# Editing a nanobody against a Chloroflexota nucleotidyl transferase domain

The target is a polymerase nucleotidyl transferase domain-containing protein from unclassified Chloroflexota, possibly just one domain of it.

Target sequence: MKTKWPKKATPQQRAATEELLRRINAKYPGRILSTVLFGSVARGDFTPDSDIDVLVVTEKLDTDLKWDIWGVGSEVSLEFDVLFNLHVYPRALWESLRAKRKTIWRNVEQDGVELTLKPVPA

Starting nanobody, numbered sequentially along its chain: QVQLQESGGGLVQAGGSLRLSCAASGISIRGQLLAWYRQTPGKQRERIAIIFGNGTTRYVDSVKGRFTISRDDAKNTMYLQMNSLIPEDTAVYYCNLQVNGEYQTLKFWGRGTQVTVSS

Modelled complex:
């Protein structure tokens, strides 16, 4: 999995995605295990109106955390005039998708860009 | 089942107006993001207007001041008022609904309505 921002991503897409990451990690320290950019923006074959596909893997996912992550996504989308296509999974479900080699896992593995990986606090 | 149905397209002379509607069924649009897209032959579909759940709107430059997106959540319907039409506005117009699903953003599309602007 790549770790560099795709060269073809627009400054707007990058700024919006960095702000999303900043807010969810600041608001939920230690709860976000992984964030991955994937889809057309990660591949560099997006159109100007493409959504930004972001995978977020959390240790556990309850209704409050899910709603808050979606809320941050909506706020940043409005502020930066972009749309996110967020994929938010608890670790147990993500590992199950991995074990079953589901399409979403394959797409992320092949073309994903690991954005900011924060260590899980002890 | 979620369905989106556009209506109001047709043939209009340059300088004229049309009002498109997008009726949703199987889900409430209240609080959800809605958008209008258009597509001309040989080009990718482009988003031209967005209306957020709080009523805030955004437009691409080519339609600003001429097109107005709106929503009526009680009627579960979105609209696009199109004024001062020009031949370059000729396209198939699609409505789009984006909602938060259990684990991912879900997107729904209408079937499209043709708008043809003659000179």
């Amino acid at each position: 999995m790549k770790t560099k921002w795709p060269k073809k991503a627009t400054p707007q897409q990058r700024a919006a995605t960095e702000e999303l990451l900043r807010r969810i990690n600041a608001k939920y320290p230690g709860r976000i295990l992984s964030t991955v950019l994937f889809g057309s923006v990660a591949r560099g074959d997006f159109t100007p109106d493409s959504d930004i596909d972001v995978l977020v893997v959390t240790e556990k996912l309850d209704t409050d955390l899910k709603w808050d992550i979606w809320g941050v996504g909506s706020e940043v989308s409005l502020e930066f005039d972009v749309l996110f296509n967020l994929h938010v999974y608890p670790r147990a479900l993500w590992e199950s998708l991995r074990a079953k080699r589901k399409t979403i896992w394959r797409n992320v593995e092949q073309d994903g860009v690991e954005l900011t990986l924060k260590p899980v606090p002890a | 089942q979620v369905q989106l149905q556009e209506s109001g397209g047709g043939l209009v002379q340059a300088g004229g107006s049309l009002r498109l509607s997008c009726a949703a069924s199987g889900i409430s649009i209240r609080g959800q993001l809605l958008a209008w897209y258009r597509q001309t032959p040989g080009k990718q579909r482009e988003r031209i207007a967005i209306i957020f759940g709080n009523g805030t709107t955004r437009y691409v430059d080519s339609v600003k001041g001429r097109f107005t997106i709106s929503r009526d959540d009680a009627k579960n319907t979105m609209y696009l008022q199109m004024n001062s039409l020009i031949p370059e506005d000729t396209a198939v117009y699609y409505c789009n609904l984006q909602v938060n699903g259990e684990y991912q953003t879900l997107k729904f599309w209408g079937r499209g309505t043709q708008v043809t602007v003659s000179s």

Every structure and outcome here is predicted, and none comes from a binding measurement.

## T56D

The binder's Thr56, in CDR2, rests against the target's Leu78. What does aspartate do here?

Prediction: The modelled interface deteriorates, and the variant has no reliable pose. A charge probably sits poorly beside leucine's hydrocarbon side chain.

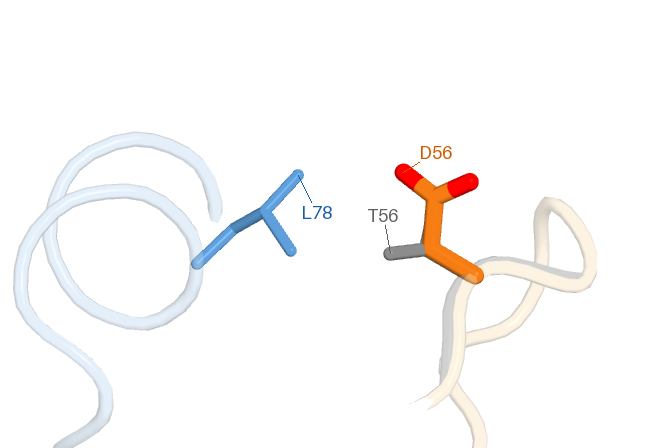
T56D beside Leu78, overlaid on the earlier pose, with the old side chain gray, the new one orange and target residues blue. Here and below, any dashes link polar atoms that lie close in one sampled model; the text goes by what most predictions agree on, which may be fewer bonds.

## T105L

In CDR3, Thr105 touches the target's Trp70 and Asn85 and hydrogen-bonds to the Leu86 backbone through both its main chain and its hydroxyl. How does leucine compare?

Prediction: The modelled interface deteriorates. No dependable pose emerges, perhaps because leucine is larger and lacks the hydroxyl.

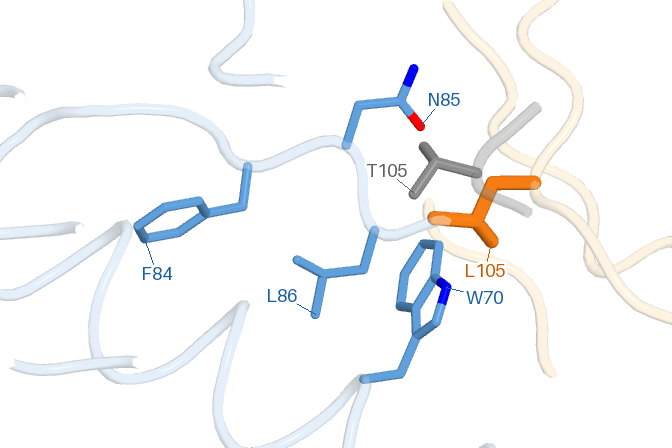
T105L with the target's Trp70, Phe84, Asn85 and Leu86.

## G101K

Gly101 of CDR3 only grazes the target's Trp70. What follows from putting lysine there?

Prediction: This edit makes the modelled interface deteriorate, leaving the binder's placement uncertain. The loop may need glycine's small size or backbone freedom.

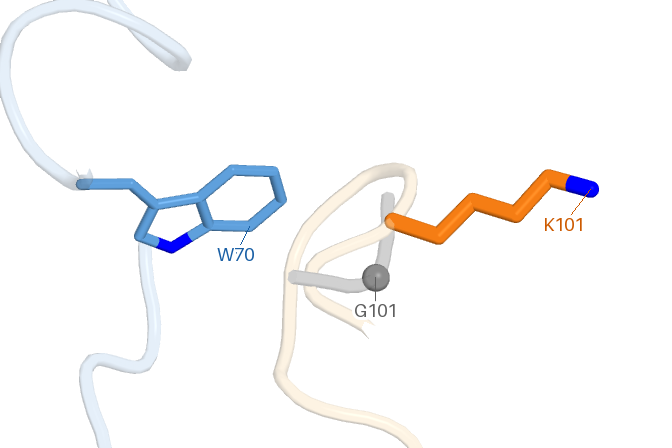
G101K near the target's Trp70.

## R58Y

Arg58 in CDR2 hydrogen-bonds to the target's Leu78 backbone and contacts Asp81. How does tyrosine fare?

Prediction: The modelled interface deteriorates, with no trustworthy pose. A rigid ring may be hard to accommodate here.

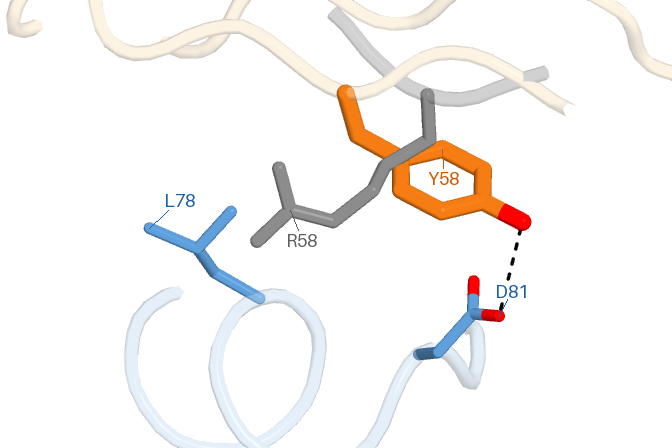
R58Y beside the target's Leu78 and Asp81.

## Q98R

CDR3's Gln98 hydrogen-bonds to the backbone of the target's Phe84. What changes with arginine?

Prediction: The modelled interface improves, and Q98R is carried forward. Arg98 keeps that bond, lies against the target's Leu83 and forms a salt bridge with Asp51, so its reach and positive charge probably both help. Elsewhere, binder Tyr37 meets target Asp49, while binder Arg58 leaves Asp81.

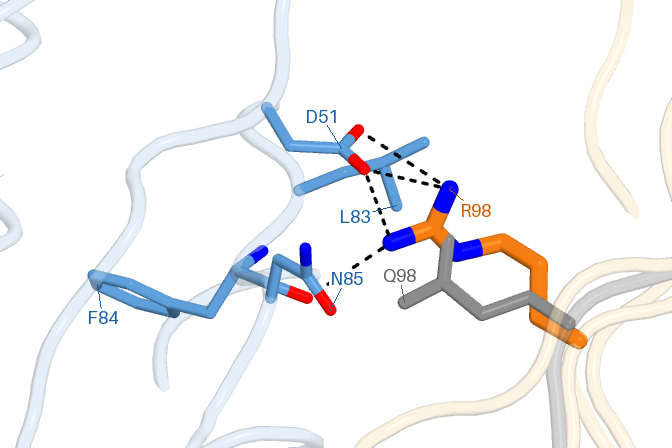
Q98R with the target's Asp51, Leu83, Phe84 and Asn85.

## Y103L

Tyr103 in CDR3 nestles among the target's Leu61, Tyr89, Pro90 and Leu93, with a backbone hydrogen bond to Val88. What is the effect of leucine?

Prediction: The modelled interface deteriorates sharply. Leu103 keeps the backbone bond but loses Leu61 and Pro90, and the Tyr37 contact with target Asp49 disappears. Leucine seems too small to span this hydrophobic patch.

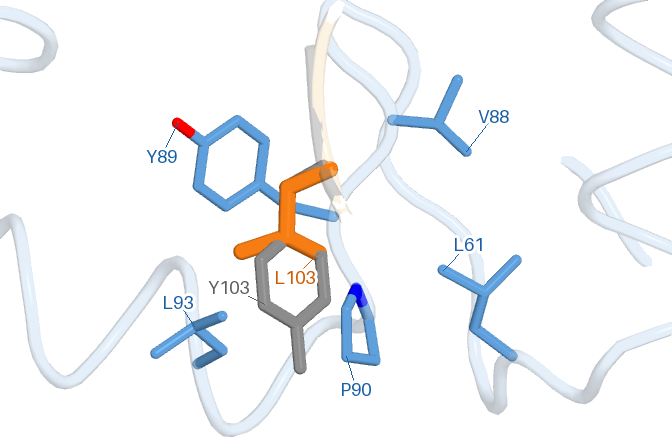
Y103L among the target's Leu61, Val88, Tyr89, Pro90 and Leu93.

## T105D

Thr105 bonds to the target's Leu86 and touches Trp70 and Asn85. What happens with aspartate, a small, charged residue?

Prediction: Relative to the best design so far, the modelled interface deteriorates. Asp105 keeps only Trp70, and binder Tyr37 loses target Asp49. A carboxylate normally cannot donate a hydrogen bond as threonine's hydroxyl does, which may unsettle the pairing with this strand.

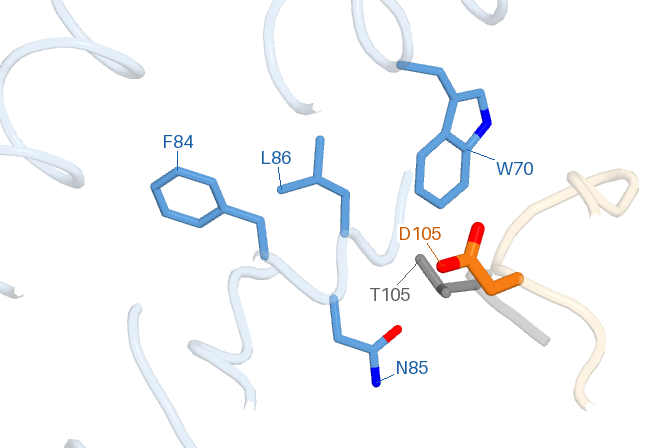
T105D with the target's Trp70, Phe84, Asn85 and Leu86.

## T56I/Y103F

Thr56 touches the target's Leu78, and Tyr103 covers the patch around Tyr89. What if both become more hydrophobic?

Prediction: The modelled interface is essentially unchanged, and neither edit is kept. Ile56 still touches Leu78, and Phe103 reproduces tyrosine's contacts. The ring appears to matter more than its hydroxyl, though the paired edits could mask each other.

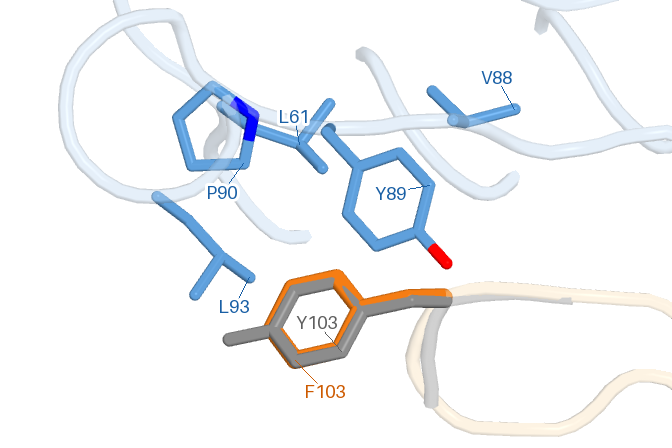
Y103F among the target's Leu61, Val88, Tyr89, Pro90 and Leu93.

## Y103N/T105V

Tyr103 and Thr105 bond to the target strand at Val88 and Leu86. How do asparagine and valine perform in their places?

Prediction: Together they make the modelled interface deteriorate. Asn103 adds a bond to the Val88 backbone but packs only against Tyr89. Val105 contacts Asn85, with a backbone hydrogen bond, but loses Trp70 and Leu86. Losing either the ring or the threonine hydroxyl could be responsible.

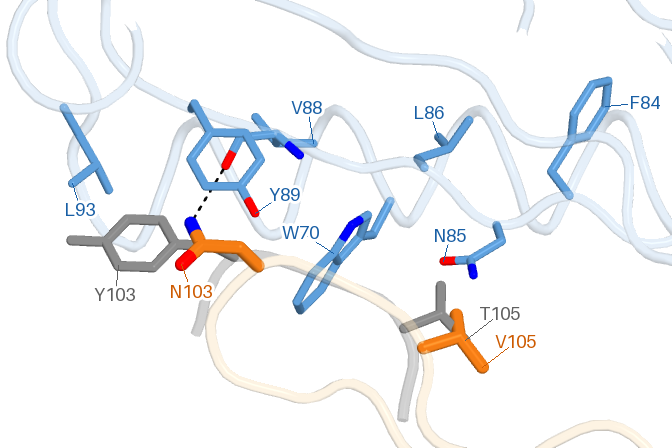
Y103N/T105V with target residues including Trp70, Asn85, Leu86, Val88 and Tyr89.

## K107Y

Lys107 of CDR3 forms a salt bridge with the target's Asp51. What does tyrosine make of this position?

Prediction: The modelled interface deteriorates severely, and no convincing pose is found. A neutral ring cannot form the salt bridge, suggesting that the charge matters even with Arg98 nearby.

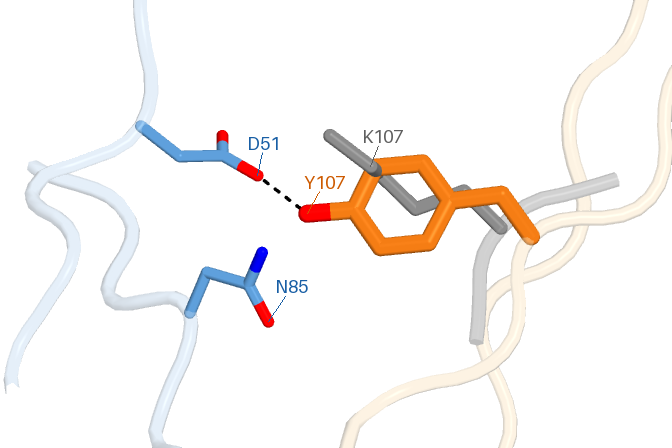
K107Y near the target's Asp51 and Asn85.

## T56I/R98M

Thr56 lies on the target's Leu78, while Arg98 engages Asp51, Leu83 and Phe84. What comes of isoleucine and methionine here?

Prediction: The modelled interface deteriorates greatly. Ile56 retains Leu78, but Met98 hardly reaches arginine's partners, and binder Tyr37 loses target Asp49. Since T56I appeared in a neutral variant, the missing salt bridge and hydrogen bond at 98 are the likelier cause.

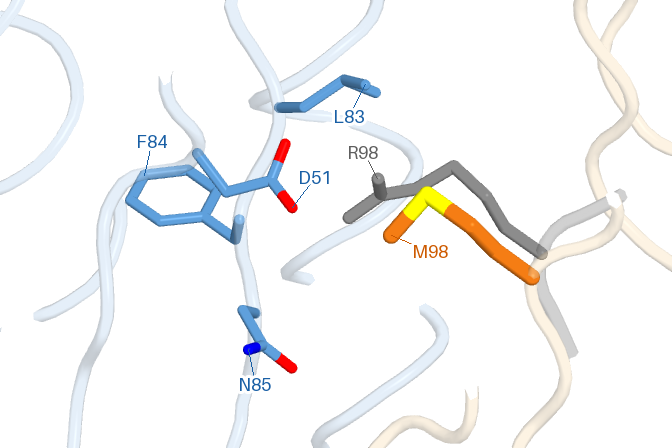
R98M with the target's Asp51, Leu83, Phe84 and Asn85.

## E102W

Glu102 in CDR3 hydrogen-bonds through its backbone to the target's Lys66. How does tryptophan affect the fit?

Prediction: The modelled interface holds about level, and the edit is not kept. Trp102 leans on Lys66 instead of bonding to it, and binder Tyr37 loses target Asp49. This position appears tolerant, perhaps because glutamate's side chain contributes little.

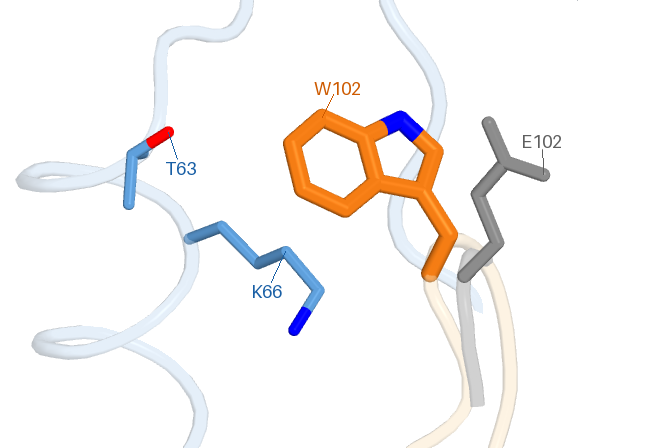
E102W near the target's Thr63 and Lys66.

## F52Q

Phe52 in CDR2 sits against the target's Leu78. What results from glutamine?

Prediction: The modelled interface deteriorates markedly, and the pose becomes unreliable. A polar amide is probably a poor partner for this nonpolar spot on the helix.

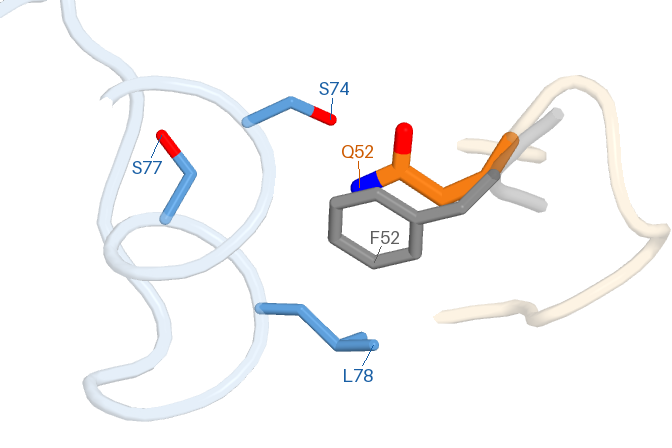
F52Q beside the target's Ser74, Ser77 and Leu78.

## T56S/R58S

Thr56 and Arg58 both touch the target's Leu78, and Arg58 also bonds to its backbone. What do two serines do?

Prediction: The modelled interface improves greatly, and both edits are carried forward. The serines themselves make little contact. However, binder Gly31 gains a backbone hydrogen bond to target Trp70, binder Phe52 reaches Ser74, and binder Asn100 meets Trp67. The contacts of Tyr37 with target Asp49 and Glu102 with target Lys66 are lost. Smaller side chains may let the loops settle against the helix, but neither edit can be credited alone.

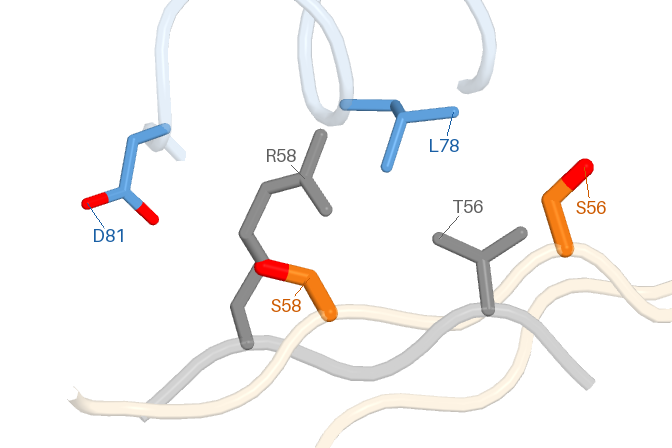
T56S/R58S near the target's Leu78 and Asp81.

## F52I

Phe52 now contacts the target's Ser74, Ser77 and Leu78. How does isoleucine compare?

Prediction: The modelled interface improves, so F52I joins the best design so far. Ile52 touches Ser74, Glu75 and Leu78. Binder Leu33 also reaches Ser74, and framework Arg47 gains a salt bridge and a hydrogen bond with target Asp81. A compact hydrophobic side chain seems to allow a snugger fit.

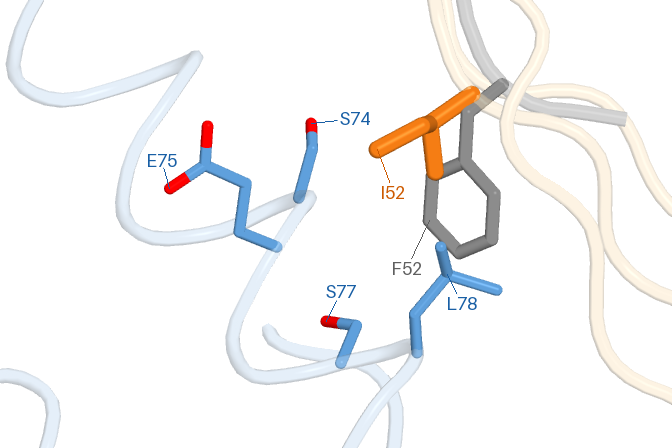
F52I against the target's Ser74, Glu75, Ser77 and Leu78.

## I52M

Ile52 lies across the target's Ser74, Glu75 and Leu78. What is the result with methionine?

Prediction: Here the modelled interface deteriorates. Met52 touches the same residues, so the contacts do not explain the difference. Its flexible chain may fit less firmly than branched isoleucine.

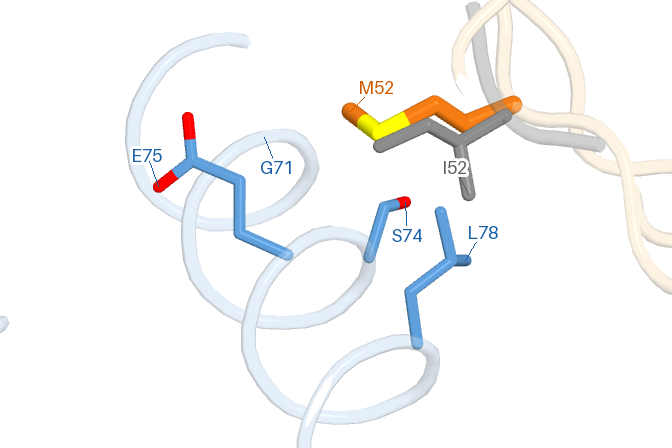
I52M with the target's Gly71, Ser74, Glu75 and Leu78.

## S58T

In the best design so far, Ser58 touches the target's Leu78. What does threonine's extra methyl group do?

Prediction: The modelled interface deteriorates steeply, and the binder shifts. Thr58 contacts Ser74, Glu75 and Leu78, and binder Arg47 picks up target Ser77, Leu78 and Val82. Meanwhile, binder Gly31 loses Trp70, and binder Leu33 loses Ser74 and Leu83. Even slight added bulk seems to disturb this close fit.

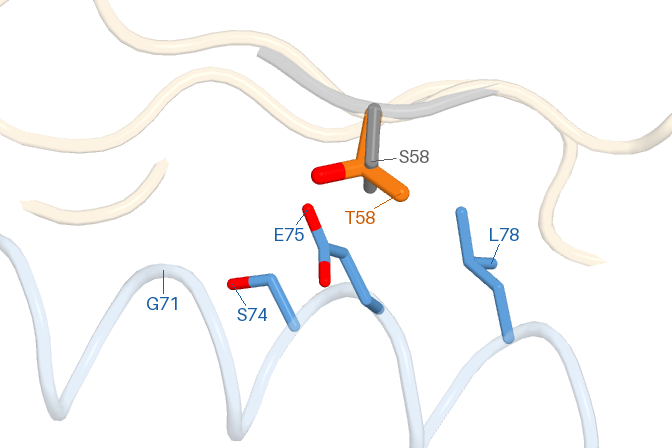
S58T with the target's Gly71, Ser74, Glu75 and Leu78, the old binder overlaid on the new pose.

## The resulting design

The best design overall carries F52I/T56S/R58S/Q98R. Its modelled interface improves greatly on the starting one and is predicted with confidence.

Final sequence: QVQLQESGGGLVQAGGSLRLSCAASGISIRGQLLAWYRQTPGKQRERIAIIIGNGSTSYVDSVKGRFTISRDDAKNTMYLQMNSLIPEDTAVYYCNLRVNGEYQTLKFWGRGTQVTVSS

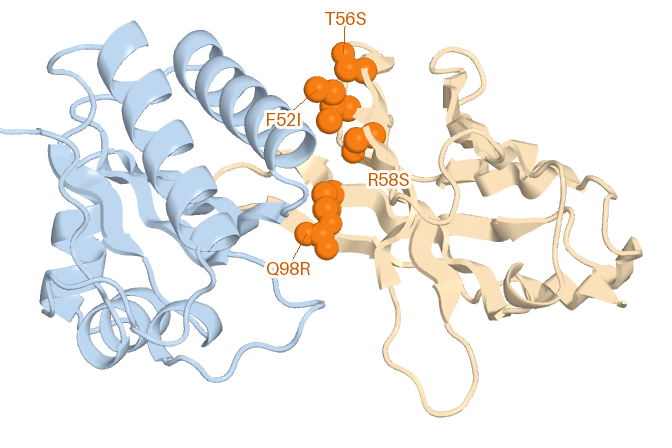
The final complex, with the target pale blue, the binder pale orange and the changed side chains as orange spheres.

## What this target wants from a binder

The predictions favor a CDR3 that pairs with the target's strand at Leu86 and Val88. Binder position 103 suits an aromatic ring over Leu61, Tyr89, Pro90 and Leu93, and 105 suits threonine, with its bond to the Leu86 backbone. The target's Asp51 calls for positive charge from binder Arg98 and Lys107. Framework Arg45 and Arg47 add salt bridges to target Asp49 and Asp81, though neither is varied here.

Against the helix bearing the target's Ser74 and Leu78, the predictions favor compact, hydrophobic isoleucine at binder position 52 and serines at 56 and 58 together. Position 102 tolerates tryptophan without gain.

They disfavor glutamine or methionine at 52, aspartate at 56, added bulk at 58, lysine in place of Gly101, losing the ring at 103 or the threonine at 105, and removing either positive charge near the target's Asp51.